# Binder variants against a DUF5615 domain-containing protein

The target is a DUF5615 domain-containing protein from Acidimicrobiia.

Target sequence: MRWLLDEMLPPATAAELRNLGHDATTVVETGLGGSDDAAVYEAAREHGRVIVTEDFADYAALAAHSQAADEQPATIVFVRKQCHPRGSALGPALARQLHTWAVDNAVPYPGVHWP

Starting minibinder sequence: PSKQEVIDLAEKLLELAKNAPDEDGTIKRIIRDTKKVLRAYKDADDGDKEEVMELMKEVLYMMLNLLNNIPTLSPEQKKIKAKVIKFKAQL

The predicted pose of the binder on its target:
């Protein structure tokens, strides 16, 4: 799956997703570090990437706006760090969750997912 | 809106959405996700007002997502959508 990870997520998550065979990149690696959520959202739509974020409300609002404009929203996967181990184990645990989700959702619906 | 008002509206929508046409399983998957966030919302500690507010927003957005994926809304589903929009505006 082609992923775009929010810059607040561990870099290890992207690295582990690549080891699992995904096309994973981060907001920082794409040169969008420090960009607002709207810019990240539109980049994901343009390049066909699934966004991974902890910022549900801002991205859900962008997806709803696309739907109201009769446009296909970006695909967004919401994650909650408090549901995972802390420290150096967080990155790999999150990547495993995303990998399992992608196996079960090979063609995800456009819009927001609450896994 | 109150916590219970949002729960009641979500449960009503989830029951109605079971009967929507769903050729590729998209509606079933949105229902599954909406049930997960609704459970988290129900189980949230009411004393943690920040978490309760965030989960309330998440439930309302997942309900809107579900409604936007139903091809033709029934009159009852249209009323639910109007209430979801109204509740979001109160936040």
């Amino acid at each position: 799956m082609r992923w775009l990870l929010d810059e607040m997520l561990p870099p290890a998550t992207a690295a582990e997703l690549r080891n699992l065979g995904h096309d994973a990149t981060t907001v920082v690696e794409t040169g969008l570090g420090g960009s607002d959520d709207a810019a990240v959202y539109e980049a994901a739509r343009e390049h066909g990437r699934v966004i991974v974020t902890e910022d549900f409300a801002d991205y859900a609002a962008l997806a709803a706006h696309s739907q109201a404009a009769d446009e296909q929203p970006a695909t967004i996967v919401f994650v909650r760090k408090q549901c995972h181990p802390r420290g150096s184990a967080l990155g790999p645990a999150l990547a495993r969750q995303l990998h399992t989700w992608a196996v079960d959702n090979a063609v995800p619906y456009p819009g927001v997912h609450w896994p | 809106p109150s916590k219970q008002e949002v729960i009641d509206l979500a449960e009503k929508l989830l029951e109605l959405a079971k009967n929507a046409p769903d050729e590729d399983g998209t509606i079933k998957r949105i229902i599954r996700d909406t049930k997960k966030v609704l459970r988290a919302y129900k189980d949230a500690d009411d004393g943690d007002k920040e978490e309760v507010m965030e989960l309330m927003k998440e439930v309302l957005y997942m309900m809107l997502n579900l409604l936007n994926n139903i091809p033709t809304l029934s009159p009852e589903q249209k009323k639910i959508k109007a209430k979801v929009i109204k509740f979001k505006a109160q936040l």

All structures and binding changes described here are computed predictions, not laboratory observations.

## Around the target's R80, Y109 and F56

What does L55D do on binder helix 3?

Result: The predicted effect of L55D is negative. Leucine only grazes the target's R80 and W114, whereas aspartate forms a salt bridge with R80, as does binder E58. Binder Y61 gains a hydrogen bond to the target's V112 backbone, but binder D33 loses both its packing against target W114 and its hydrogen bond to that residue's backbone. These losses may outweigh the new pairings. The starting design remains the running best.

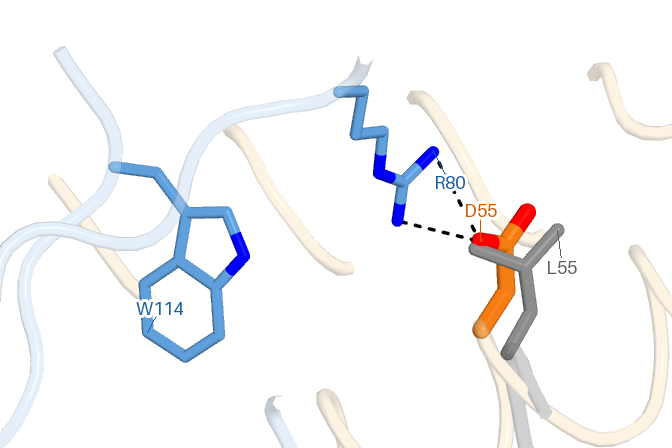
L55D beside target R80 and W114, with the old side chain in gray, the new one in orange and target residues in blue. Here and below, any dashes link polar atoms that lie close in one sampled model; the description keeps to bonds found in a majority of the models.

How does I30M on binder helix 2 fare?

Result: I30M has a positive predicted effect. Both side chains lie against the target's Y109, and binder D33 loses its hydrogen bond to the target's W114 backbone, so the contacts alone do not explain the gain. Flexible, unbranched methionine may fit the aromatic ring more comfortably. This variant becomes the running best.

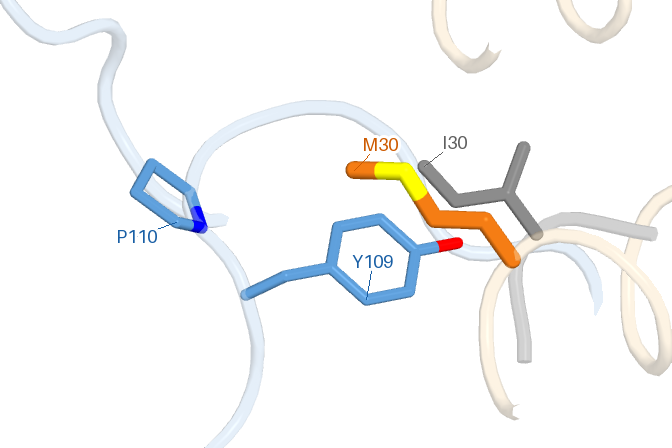
I30M with target Y109 and P110.

What follows from E58V on helix 3?

Result: For E58V, the predicted effect is neutral. Glutamate rests against the target's F56 and F78 and hydrogen-bonds to W114. Valine touches all three but cannot make the bond. Binder E54 and L55 pick up target contacts while binder Y61 and M62 give some up, so gains and losses plausibly cancel. The running best keeps E58.

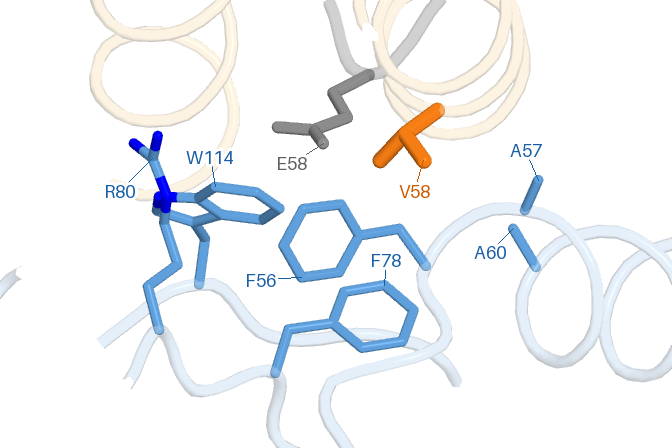
E58V among target F56, A57, A60, F78, R80 and W114.

## Helix 2 beside the target's W114

What happens with K36I?

Result: The predicted effect of K36I is strongly negative. Lysine lies along the target's W114, but the variant cannot be placed reliably on the target, so its contacts are unknown. A short, branched side chain may be a poor substitute for a long, flexible one with a positive tip. The substitution is dropped.

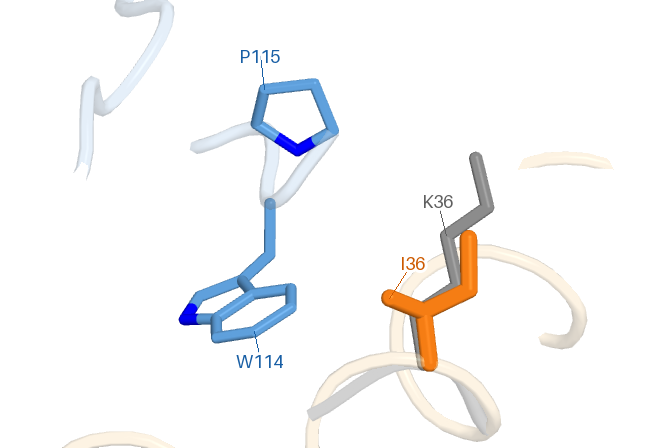
K36I laid onto the earlier design's pose, with target W114 and P115.

How does the interface respond to V37L?

Result: V37L gives a strongly negative predicted effect. Leucine still touches the target's W114, as valine does, but the binder shifts. Binder K36 loses contact with W114, and binder E58 loses its hydrogen bond to W114 and its contact with target F78. New contacts from binder L55 and N65 apparently do not compensate. Even one extra carbon may crowd this spot, and V37 stays.

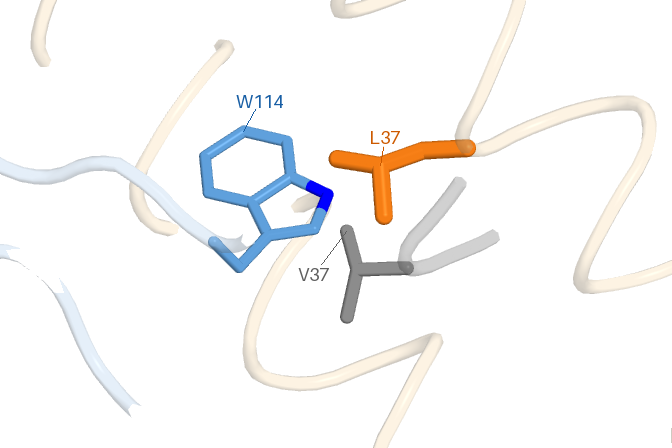
V37L next to target W114.

What does D33H do?

Result: With D33H, the predicted effect is strongly negative. In the running best, aspartate hydrogen-bonds to the target's Y109 and H113 and sits against W114. The histidine variant yields no dependable arrangement to inspect. Its larger, mostly uncharged ring probably cannot reproduce the bonds of a compact carboxylate. D33 is retained.

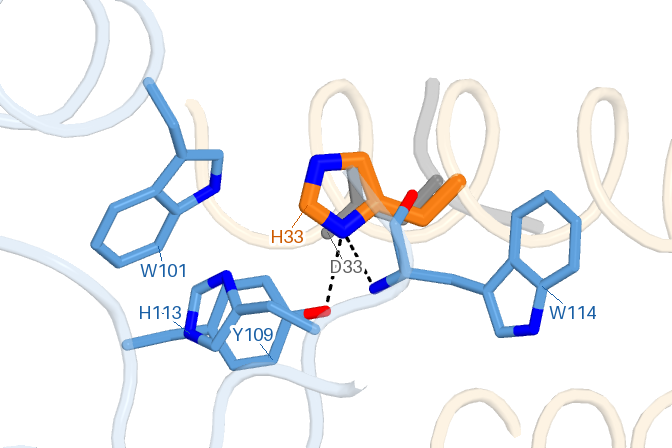
D33H with target W101, Y109, H113 and W114.

## Helix 3 beside the target's A60

What comes of Y61W?

Result: Y61W is about neutral in its predicted effect. The binder's tyrosine leans on target F56 and A60, and tryptophan keeps both contacts while also reaching target A61. This nonpolar patch seems to accept either aromatic ring without rewarding the larger one. The running best keeps Y61.

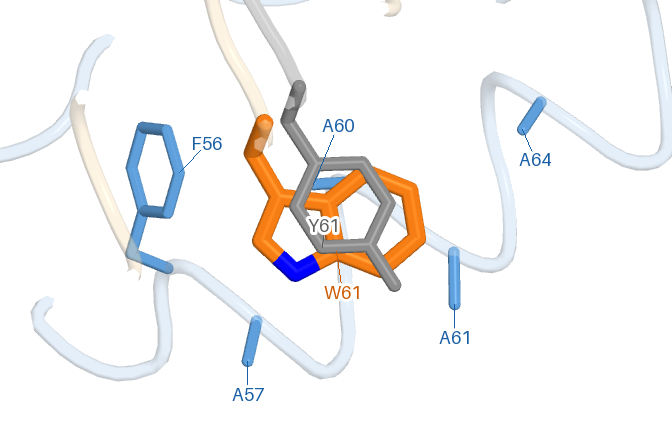
Y61W near target F56, A57, A60, A61 and A64.

## Helix 2 along the target's C-terminal loop

How does K36F fare?

Result: K36F has a strongly negative predicted effect. Unlike lysine, which rests on the target's W114, phenylalanine makes no lasting target contact. Binder A40 also loses W114 and binder M62 loses target F56, although binder E54, E58 and Y61 gain contacts. Together with K36I, this suggests that hydrophobicity cannot replace lysine's flexibility or charge. The variant is set aside.

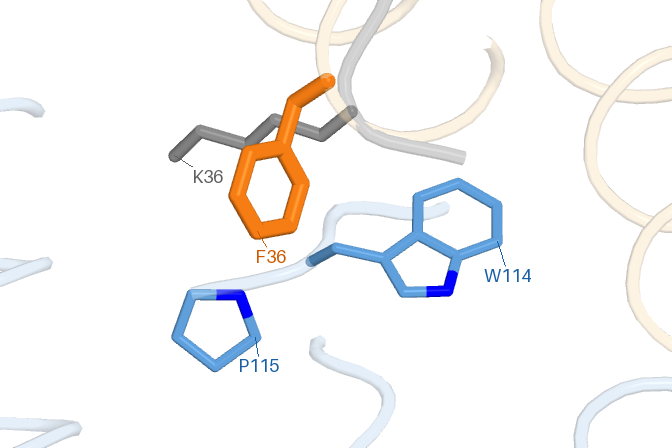
K36F beside target W114 and P115.

What happens with D33W?

Result: The predicted effect of D33W is strongly negative. Where aspartate bonds to the target's Y109 and H113, tryptophan brings a bulky ring with no comparable hydrogen-bond acceptor. The modelled complex is too uncertain to read, so crowding and lost bonds are only likely causes. The running best is unchanged.

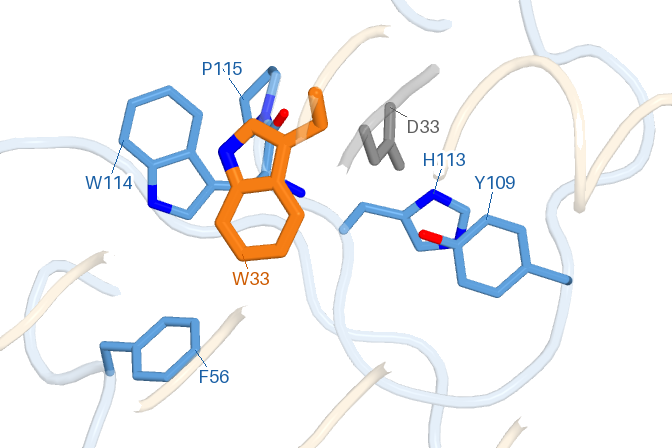
D33W laid onto the earlier design's pose, with target F56, Y109, H113, W114 and P115.

What does V37Y bring?

Result: For V37Y, the predicted effect is strongly negative. Tyrosine keeps valine's contact with the target's W114 and adds a hydrogen bond to its backbone. Binder K36, however, trades its W114 contact for a bond to the target's P115 backbone, while binder R29 and M62 lose target Y109 and F56, respectively. As with leucine, added bulk seems to disturb the surrounding fit. Valine stays.

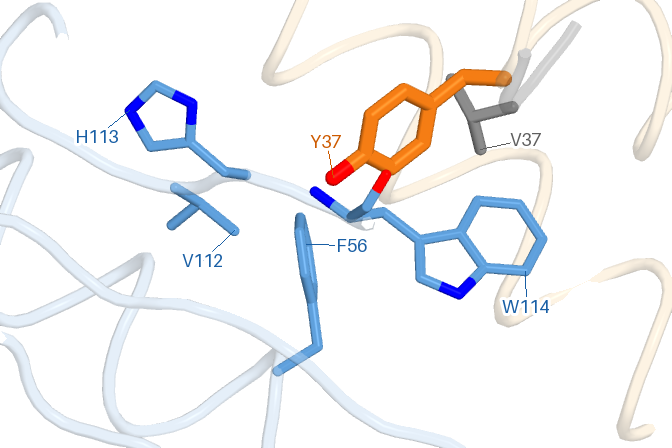
V37Y with target F56, V112, H113 and W114.

How does D33A compare with the running best?

Result: D33A produces a strongly negative predicted effect. Alanine's methyl group cannot make aspartate's hydrogen bonds to the target's Y109 and H113, and no trustworthy placement of the binder emerges. Since small and large replacements all fare poorly, the carboxylate itself probably matters. D33 is kept.

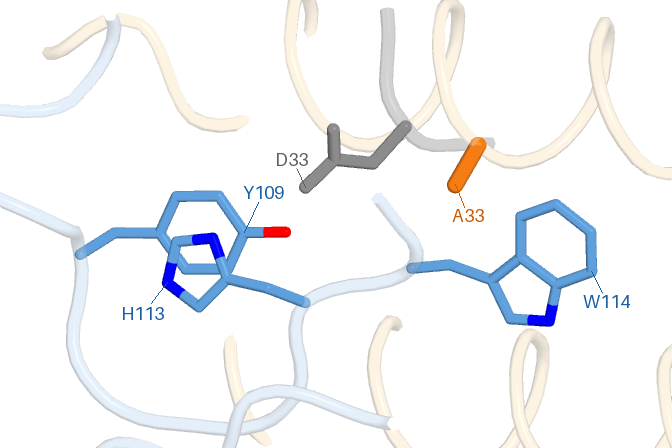
D33A laid onto the earlier design's pose, with target Y109, H113 and W114.

What follows from K36R?

Result: The predicted effect of K36R is positive. Arginine preserves lysine's contact with the target's W114 and extends to P115, while binder D33 regains its hydrogen bond to the W114 backbone. Unlike isoleucine and phenylalanine, arginine is long, flexible and positively charged, and its flat tip may suit the neighboring rings. K36R joins I30M in the running best.

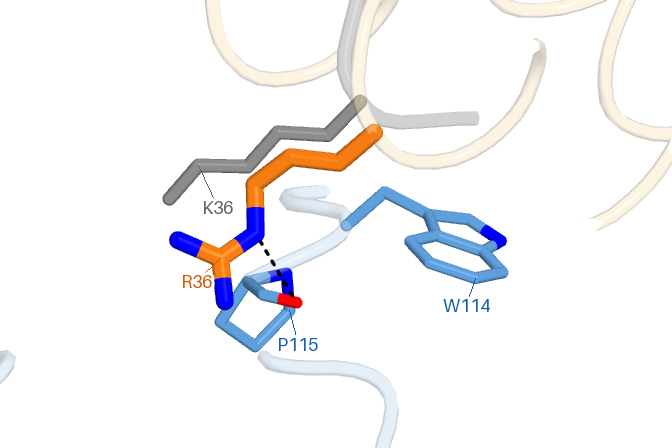
K36R alongside target W114 and P115.

## Around the target's F78, N105 and V112

What does E58F do on helix 3?

Result: E58F has a strongly negative predicted effect. Phenylalanine touches the target's F56, F78, V112 and W114 but lacks glutamate's hydrogen bond to W114. Binder R36 and Y61 gain bonds to the target backbone, while binder R32 loses its bond to target N105, binder D33 its bond to the W114 backbone, and binder M62 its contact with F56. Because valine is tolerated here, bulk is a likelier cause than the loss of glutamate's bond. E58 remains.

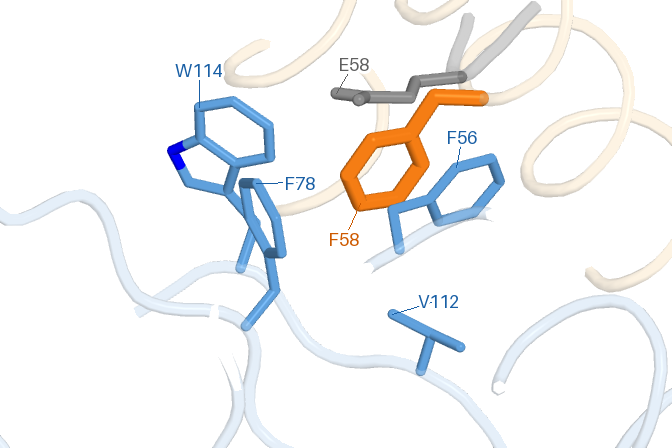
E58F among target F56, F78, V112 and W114.

How does R29W on helix 2 fare?

Result: With R29W, the predicted effect is neutral. Arginine lies against the target's Y109, and tryptophan touches both Y109 and N105. Either large side chain may cover the tyrosine adequately. The running best retains R29.

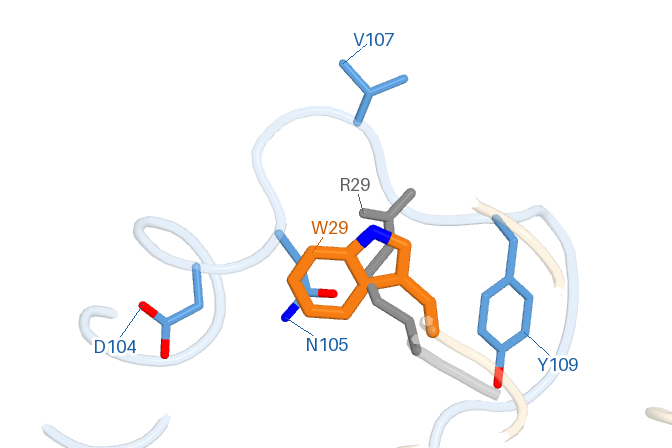
R29W near target D104, N105, V107 and Y109.

What happens with N65Q on helix 3?

Result: The predicted effect of N65Q is strongly positive. In the running best, asparagine only brushes the target's Q67, Y109 and V112. Glutamine settles against V112 and hydrogen-bonds to its backbone, and binder Y61 gains a bond to the target's A60 backbone. One more methylene probably puts the amide within comfortable reach of its partner. N65Q is carried into the running best.

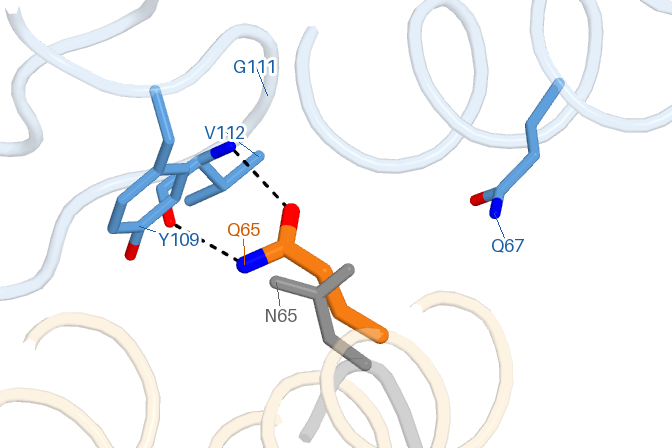
N65Q with target Q67, Y109, G111 and V112.

What comes of the neighboring substitution L64Q?

Result: L64Q has a neutral predicted effect. Neither leucine nor glutamine at this binder position touches the target consistently, which probably explains why the change in polarity matters little. L64 stays.

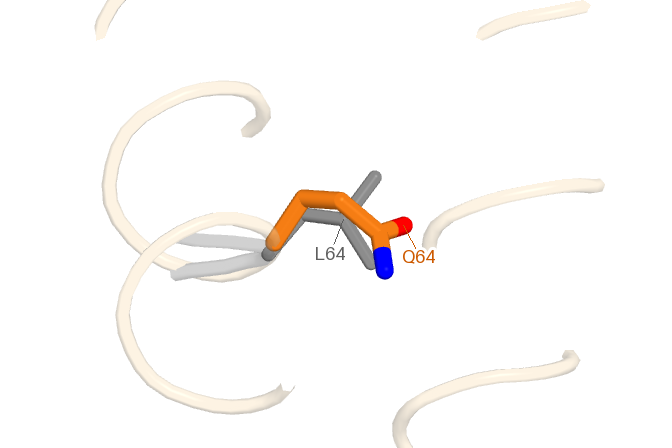
L64Q, with no target residue close enough to be drawn.

## The whole interface

The best design overall is I30M+K36R+N65Q. Its predicted effect relative to the start is strongly positive, and its interface is modelled with confidence.

Final sequence: PSKQEVIDLAEKLLELAKNAPDEDGTIKRMIRDTKRVLRAYKDADDGDKEEVMELMKEVLYMMLQLLNNIPTLSPEQKKIKAKVIKFKAQL

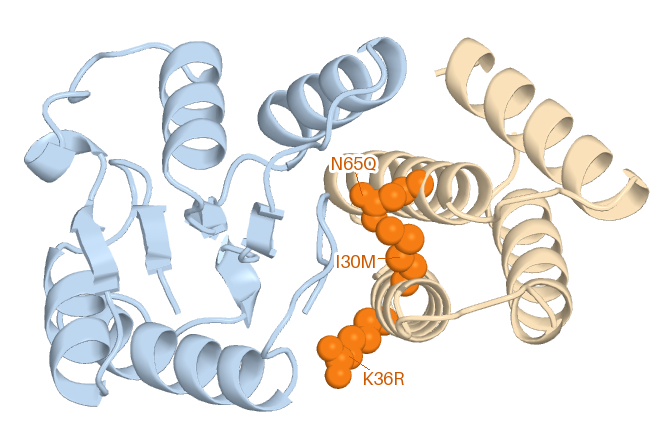
The whole final complex, with the target in pale blue, the binder in pale orange and the side chains of I30M+K36R+N65Q as orange spheres.

The predictions favor a binder that holds the target's C-terminal loop, from Y109 to P115, with two helices. On binder helix 2, they favor aspartate at 33 for hydrogen bonds to target Y109, H113 and the W114 backbone, a compact valine at 37 against W114, and a long, positive side chain at 36, preferably arginine. Against target Y109, methionine is preferred to isoleucine at 30, while 29 accepts arginine or tryptophan.

On binder helix 3, they favor glutamine at 65 to reach the target's V112 backbone. Position 58 accepts glutamate or valine beside target F56 and F78, and position 61 accepts tyrosine or tryptophan.

The changes they disfavor in the binder are replacing D33, enlarging V37, making 36 hydrophobic, putting a bulky ring at 58 and putting aspartate at 55. An added salt bridge or hydrogen bond is no assurance of better predicted binding when existing contacts around the target's W114 give way.